# Editing a nanobody against a plasmid stabilization system protein

The target is a bacterial plasmid stabilization system protein. The nanobody (VHH) is modelled against a largely helical site, where hydrophobic side chains lie among acidic and polar ones.

Target sequence: MDYKIIWSPEALEDIDAIGEYIARDSAFYAESTVNKIYETPQSLIHFPKSGRVVPEIGDAAIRELYVFQYRLIYEIKGKEIYILTVIHGKRLLDKDQI

Starting nanobody: QVQLVETGGGLVQTGGSLRLSCKASGRTDDIVYVGWFRQAPGKERDFVAKINRMIGFATYADSVKGRFTISRDNASNMVYLLMNNLKPEDTAVYYCAASLKLSDFSYDPDEYDYWGQGTQVTVSS

All structures and outcomes here are computed predictions rather than measurements, and real binding may differ. Numbering is sequential along each chain, not by an antibody scheme, and residues belong to the nanobody unless marked as the target's.

At the start, Y33 in CDR1 hydrogen-bonds to target E31 and N35. In CDR2, K50 forms a salt bridge with target E31, while I55 and F57 supply nonpolar contacts. In CDR3, L102, S103 and D104 gather around target N35.

## Variant 1: N52M

N52M, in CDR2, leaves predicted affinity about the same. The asparagine has no steady target contact, whereas methionine reaches target V34. This nonpolar contact brings no clear benefit by itself, and the starting design stays.

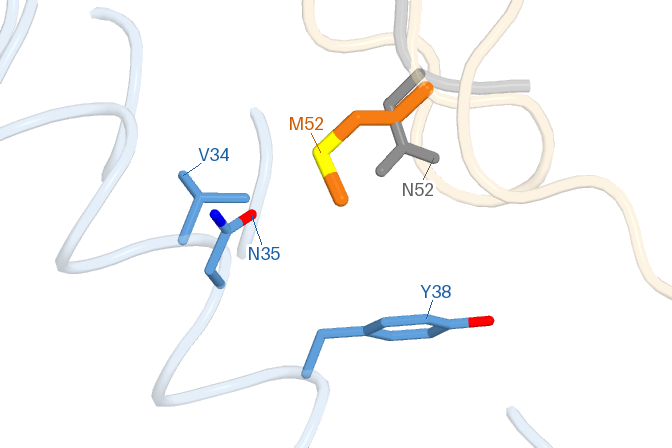
N52M beside target V34, N35 and Y38, with the old side chain gray, the new one orange and target residues blue. Here and below, any dashes link polar atoms that lie close in one sampled model; the discussion ignores those that don't recur across predictions.

## Variant 2: S99A

S99A, in CDR3, is predicted to weaken binding greatly. The serine makes no lasting contact with the target, yet without its hydroxyl the nanobody cannot be placed reliably. The contacts do not explain this.

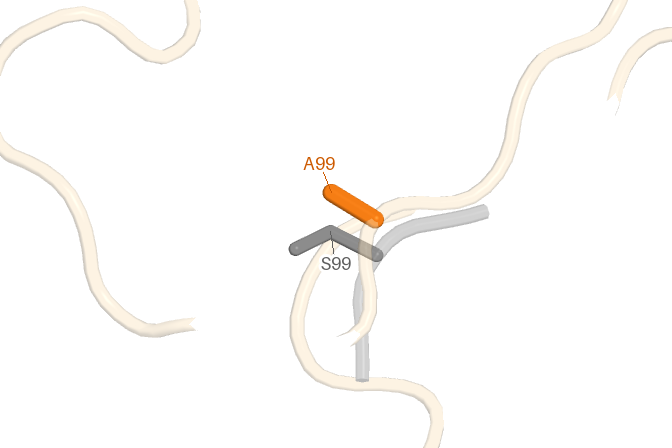
S99A, with no target residue near enough to be drawn.

## Variant 3: F57L

F57L gives a much poorer predicted binder. The phenylalanine lies against target G19, E20, A30 and V34, and the leucine variant has no dependable binding arrangement. Glycine and alanine leave shallow surfaces on a helix, which a flat ring probably covers better than a branched side chain.

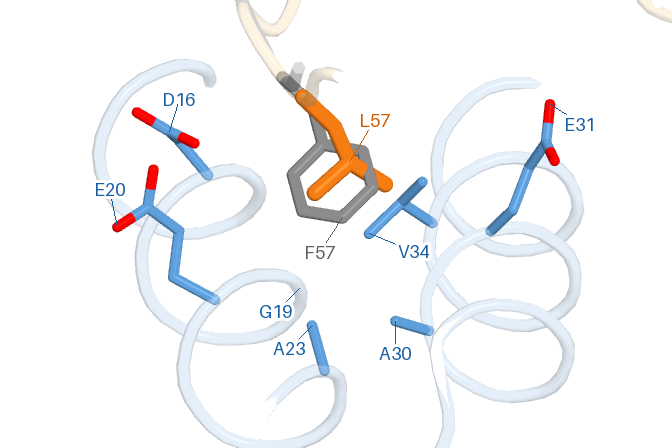
F57L among target residues including G19, E20, A30 and V34.

## Variant 4: D104G

With D104G, predicted affinity is far lower. The aspartate rests against target F28 and S32 and hydrogen-bonds to target N35. With glycine the modelled complex becomes uncertain, perhaps because the side chain is gone or because CDR3 is more flexible.

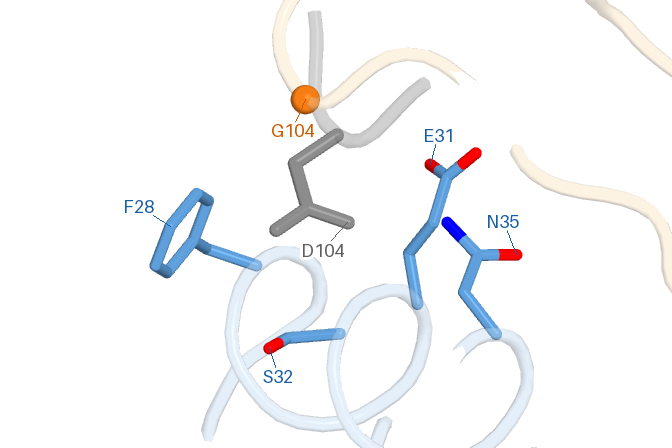
D104G laid onto the earlier design's pose, near target F28, E31, S32 and N35.

## Variant 5: G56R/F57R/L102Y

G56R/F57R/L102Y is predicted to bind much more weakly. Beforehand, G56 grazes target D16, F57 covers its shallow patch, and L102 meets target N35 and E39. Afterwards no trustworthy placement emerges. Arginines might seem suited to target D16 and E20, but nearby opposite charge does not ensure a fit. The effects of the three edits cannot be separated.

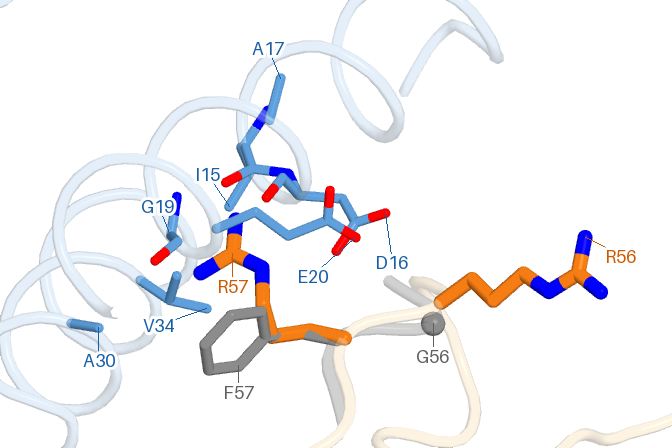
G56R and F57R laid onto the earlier design's pose, near target D16, G19, E20 and V34.

## Variant 6: L102N

L102N sharply lowers predicted affinity. Leucine lies against target N35 and E39, while the asparagine variant cannot be positioned with confidence. The two side chains are similar in size, so leucine's nonpolar surface may matter even beside polar partners.

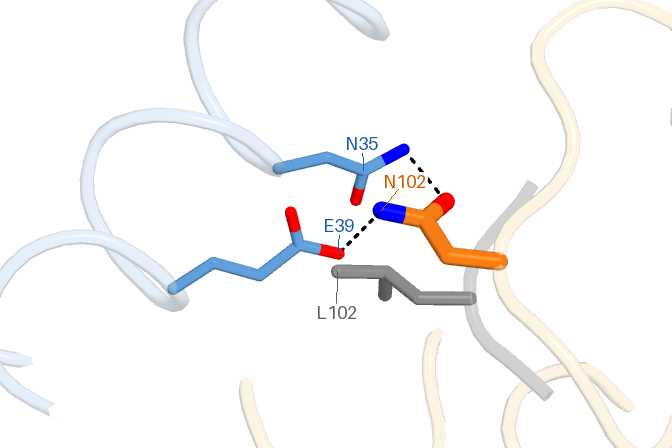
L102N beside target N35 and E39.

## Variant 7: N52L

N52L makes a far poorer predicted binder. Where asparagine has no steady contact, leucine only brushes target V34 and N35, and D104 loses its contact with target S32 and its hydrogen bond to target N35. Since methionine is tolerated here, the likely trouble is leucine's branched shape rather than its hydrophobicity.

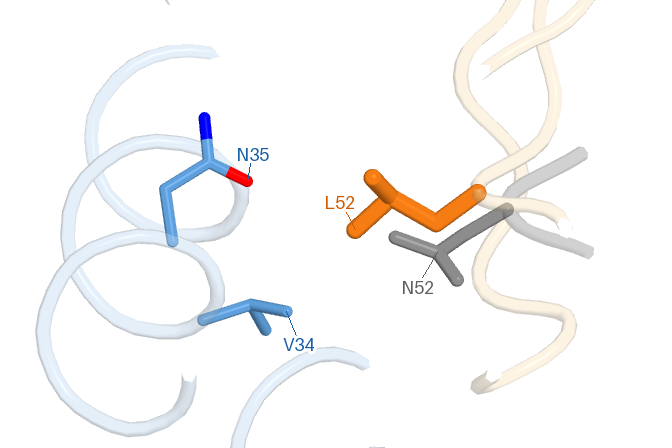
N52L beside target V34 and N35.

## Variant 8: N52M/S99A/D110E

N52M/S99A/D110E is predicted to bind more tightly than the starting design and becomes the best design so far. M52 gains contact with target V34, while CDR3 positions 99 and 110 have no steady target contact before or after. Alone, N52M is neutral and S99A very harmful, and D110E is untested. The gain therefore belongs to the combination, and the contacts do not explain it.

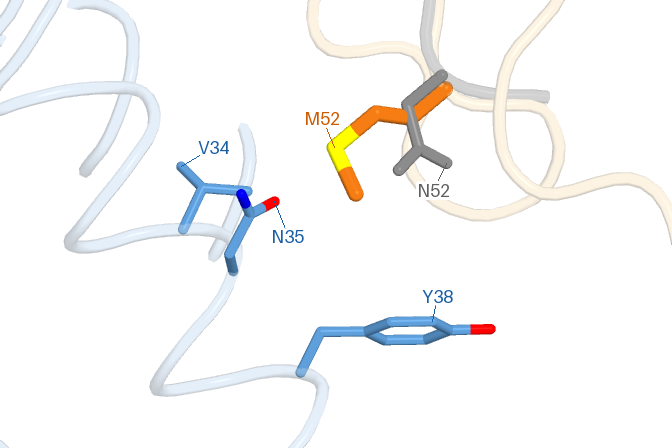
N52M beside target V34, N35 and Y38.

## Variant 9: I55P/F57L/A58P

I55P/F57L/A58P is predicted to weaken binding severely. Before the edits, I55 sits against target I15, D16 and Y38, F57 covers its patch, and A58 skims target E20. The variant has no reliable placement. Prolines restrict the backbone and may distort CDR2, although F57L is already damaging by itself in variant 3.

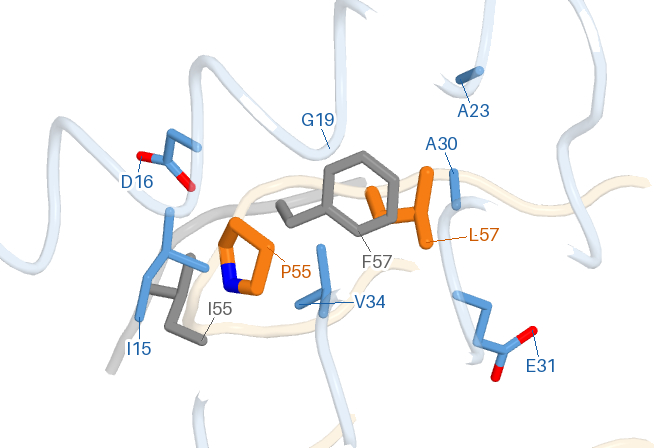
I55P and F57L near target I15, D16, G19, A30 and V34.

## Variant 10: K50S

K50S lowers predicted affinity. Lysine's salt bridge with target E31 gives way to a glancing contact from the short, uncharged serine. F57 gains contact with that same glutamate, but this apparently does not replace the charge pair.

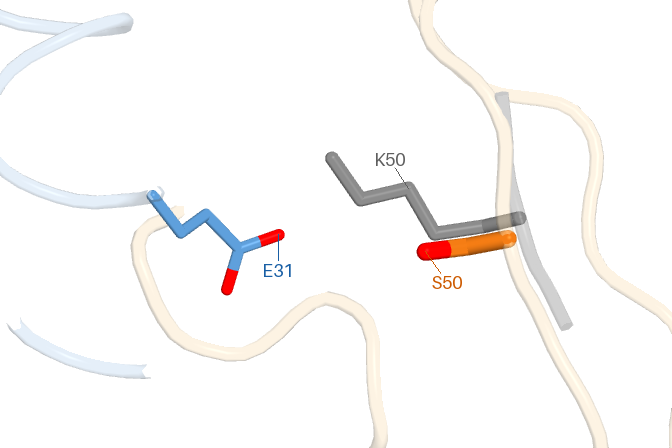
K50S beside target E31.

## Variant 11: I55V

I55V gives a better predicted binder and is carried forward. Valine, one carbon smaller, keeps isoleucine's contacts with target I15, D16 and Y38. In addition, M52 now reaches target Y38 and M54 reaches target L12. The smaller side chain may let its CDR2 neighbours settle against this hydrophobic area.

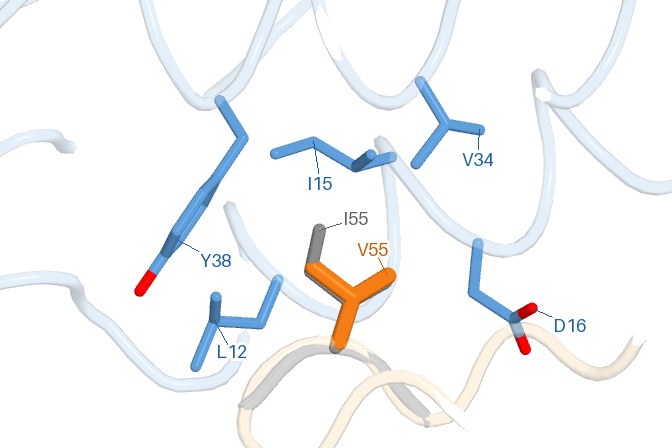
I55V among target L12, I15, D16, V34 and Y38.

## Variant 12: Y33W/F57S/T59Y

Predicted affinity is much lower with Y33W/F57S/T59Y. Tryptophan trades Y33's hydrogen bond to target N35 for contact with target E31, and Y59 leans on that glutamate, which T59 only grazes. S57 hydrogen-bonds to target D16 but gives up the ring's broad coverage. D104 also loses its bond to target N35. Together, the losses appear to outweigh the new contacts.

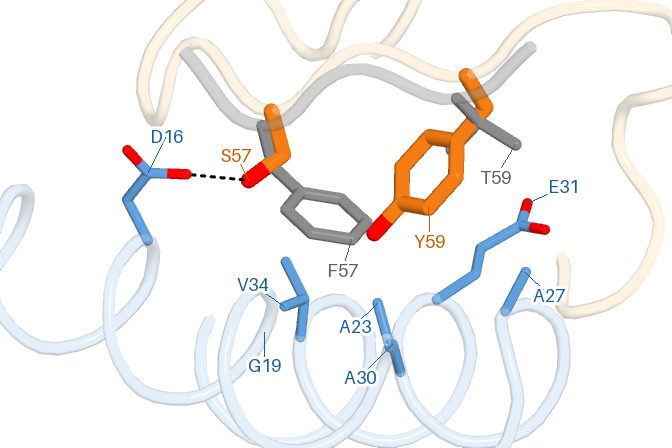
F57S and T59Y near target D16, G19, A30, E31 and V34.

## Variant 13: Y33R/L102N/D104M

Y33R/L102N/D104M is predicted to bind far more weakly. The hydrogen bonds from Y33 and D104 to target N35 disappear, as R33 only skims target E31 and N35 and M104 has no steady partner. N102 bonds to target N35 but lacks leucine's packing against target N35, Y38 and E39.

Elsewhere, F105 gains contact with target F28, F57 loses target E20, and S106 loses a hydrogen bond to target E31. Disruption around target N35 is a plausible cause, though no single edit can be blamed.

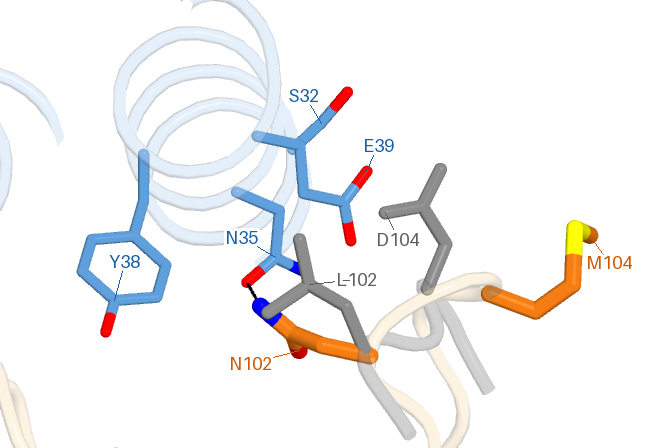
L102N and D104M near target S32, N35, Y38 and E39.

## Variant 14: M52G

M52G yields a much poorer predicted binder. Methionine now spans target V34 and Y38, and with glycine the complex is no longer modelled reliably. Removing the side chain may leave a gap or loosen CDR2.

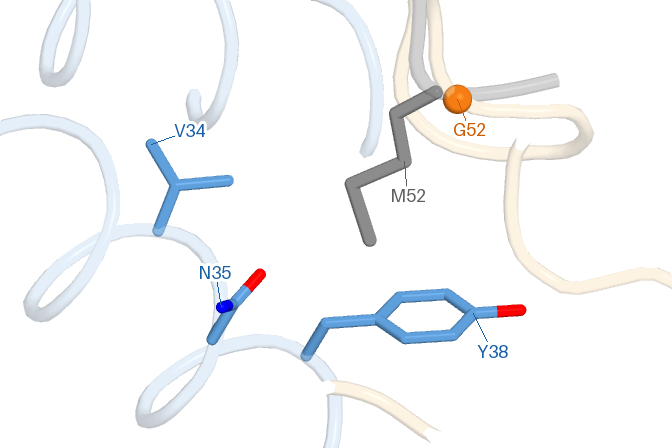
M52G beside target V34, N35 and Y38.

## Variant 15: M54E/V55I/L102P

M54E/V55I/L102P greatly reduces predicted affinity. M54 had contacted target L12 and Y38, V55 target I15, D16 and Y38, and L102 target N35, Y38 and E39. The variant's placement is uncertain. Glutamate brings charge to a hydrophobic area, isoleucine reverses a helpful edit, and proline constrains CDR3, so each could contribute.

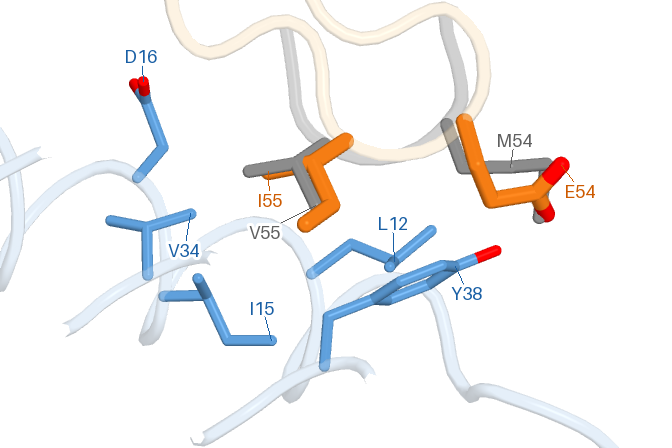
M54E and V55I near target L12, I15, D16, V34 and Y38.

## Variant 16: S103T

S103T is predicted to strengthen binding and joins the best design so far. Both residues hydrogen-bond to target N35 through the backbone, so the changes lie elsewhere. Y33 gains packing against target N35, T59 a hydrogen bond to target E31, and F105 contact with target F28. Meanwhile L102 leaves target Y38, and D104 and S106 lose their bonds to target N35 and E31, respectively. The branched threonine may act indirectly by reshaping CDR3.

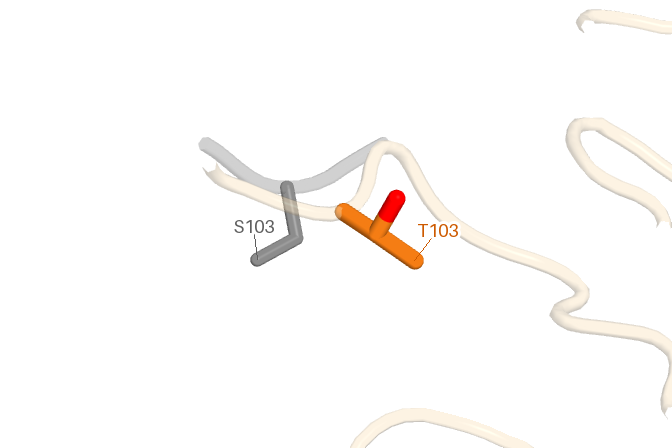
S103T, with no target residue close enough to be shown.

## Variant 17: L102R

L102R is predicted to bind much more weakly. Arginine keeps leucine's contacts with target N35 and E39, reaches target Y38 and forms a salt bridge with target E39. Y33 also gains a hydrogen bond to target E31, and V55 meets target V34.

However, packing is lost between Y33 and target N35, M52 and target Y38, and M54 and target L12. The new charge pair seems to come at the expense of the wider fit.

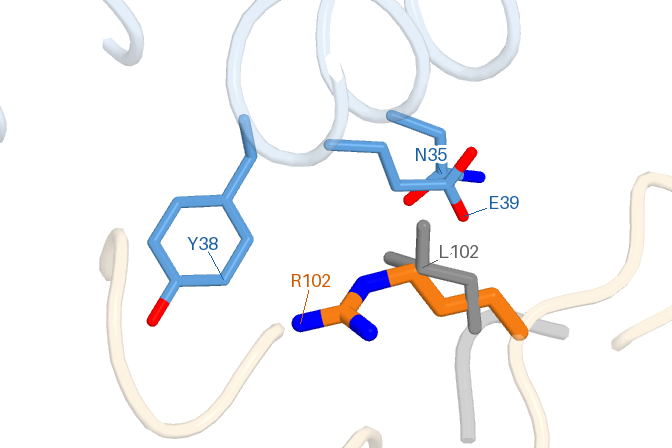
L102R beside target N35, Y38 and E39.

## Variant 18: F57L

F57L, now made on the best design so far, again gives far lower predicted affinity. Leucine retains contact with target E31 and V34 but not with target G19, E20 or A30. Y33 also loses its packing against target N35, and V55 against target Y38. This supports the inference that the ring's breadth matters.

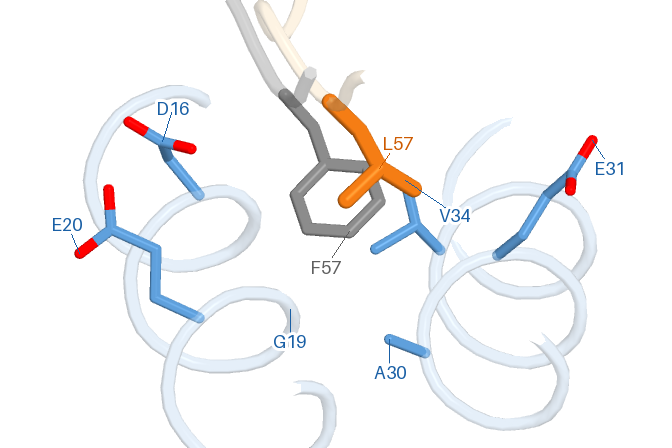
F57L among target D16, G19, E20, A30, E31 and V34.

## What this target wants from a binder

The best design overall is variant 16, which carries N52M/I55V/S99A/S103T/D110E. It is a far better predicted binder than the start, and its interface is modelled with confidence.

Final nanobody: QVQLVETGGGLVQTGGSLRLSCKASGRTDDIVYVGWFRQAPGKERDFVAKIMRMVGFATYADSVKGRFTISRDNASNMVYLLMNNLKPEDTAVYYCAAALKLTDFSYDPEEYDYWGQGTQVTVSS

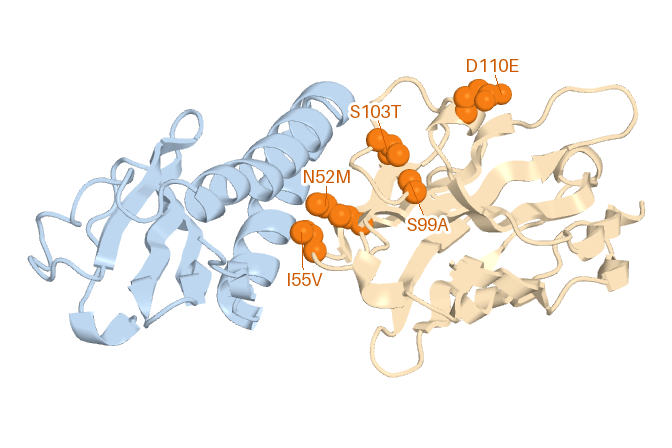
The whole final complex, with the target pale blue, the nanobody pale orange and side chains that differ from the start as orange spheres.

The predictions favor a closely fitted, nonpolar CDR2. This means an aromatic ring at 57 over target G19, A30 and V34, a compact valine at 55, and flexible methionines at 52 and 54 against target Y38.

They also favor polar partners for target E31 and N35. The glutamate takes a positive charge from K50 and hydrogen bonds from T59 and the F105 backbone, while the asparagine bonds with Y33 and the T103 backbone. Nonpolar CDR3 side chains complete the interface, with L102 against target N35 and E39 and F105 against target A27, F28 and E31.

The predictions disfavor losing the ring at 57 or the charge at 50, leucine or glycine at 52, asparagine or arginine at 102, and glycine at 104. An added salt bridge need not raise predicted affinity, and an edit that is harmful alone, such as S99A, can belong to a favorable combination.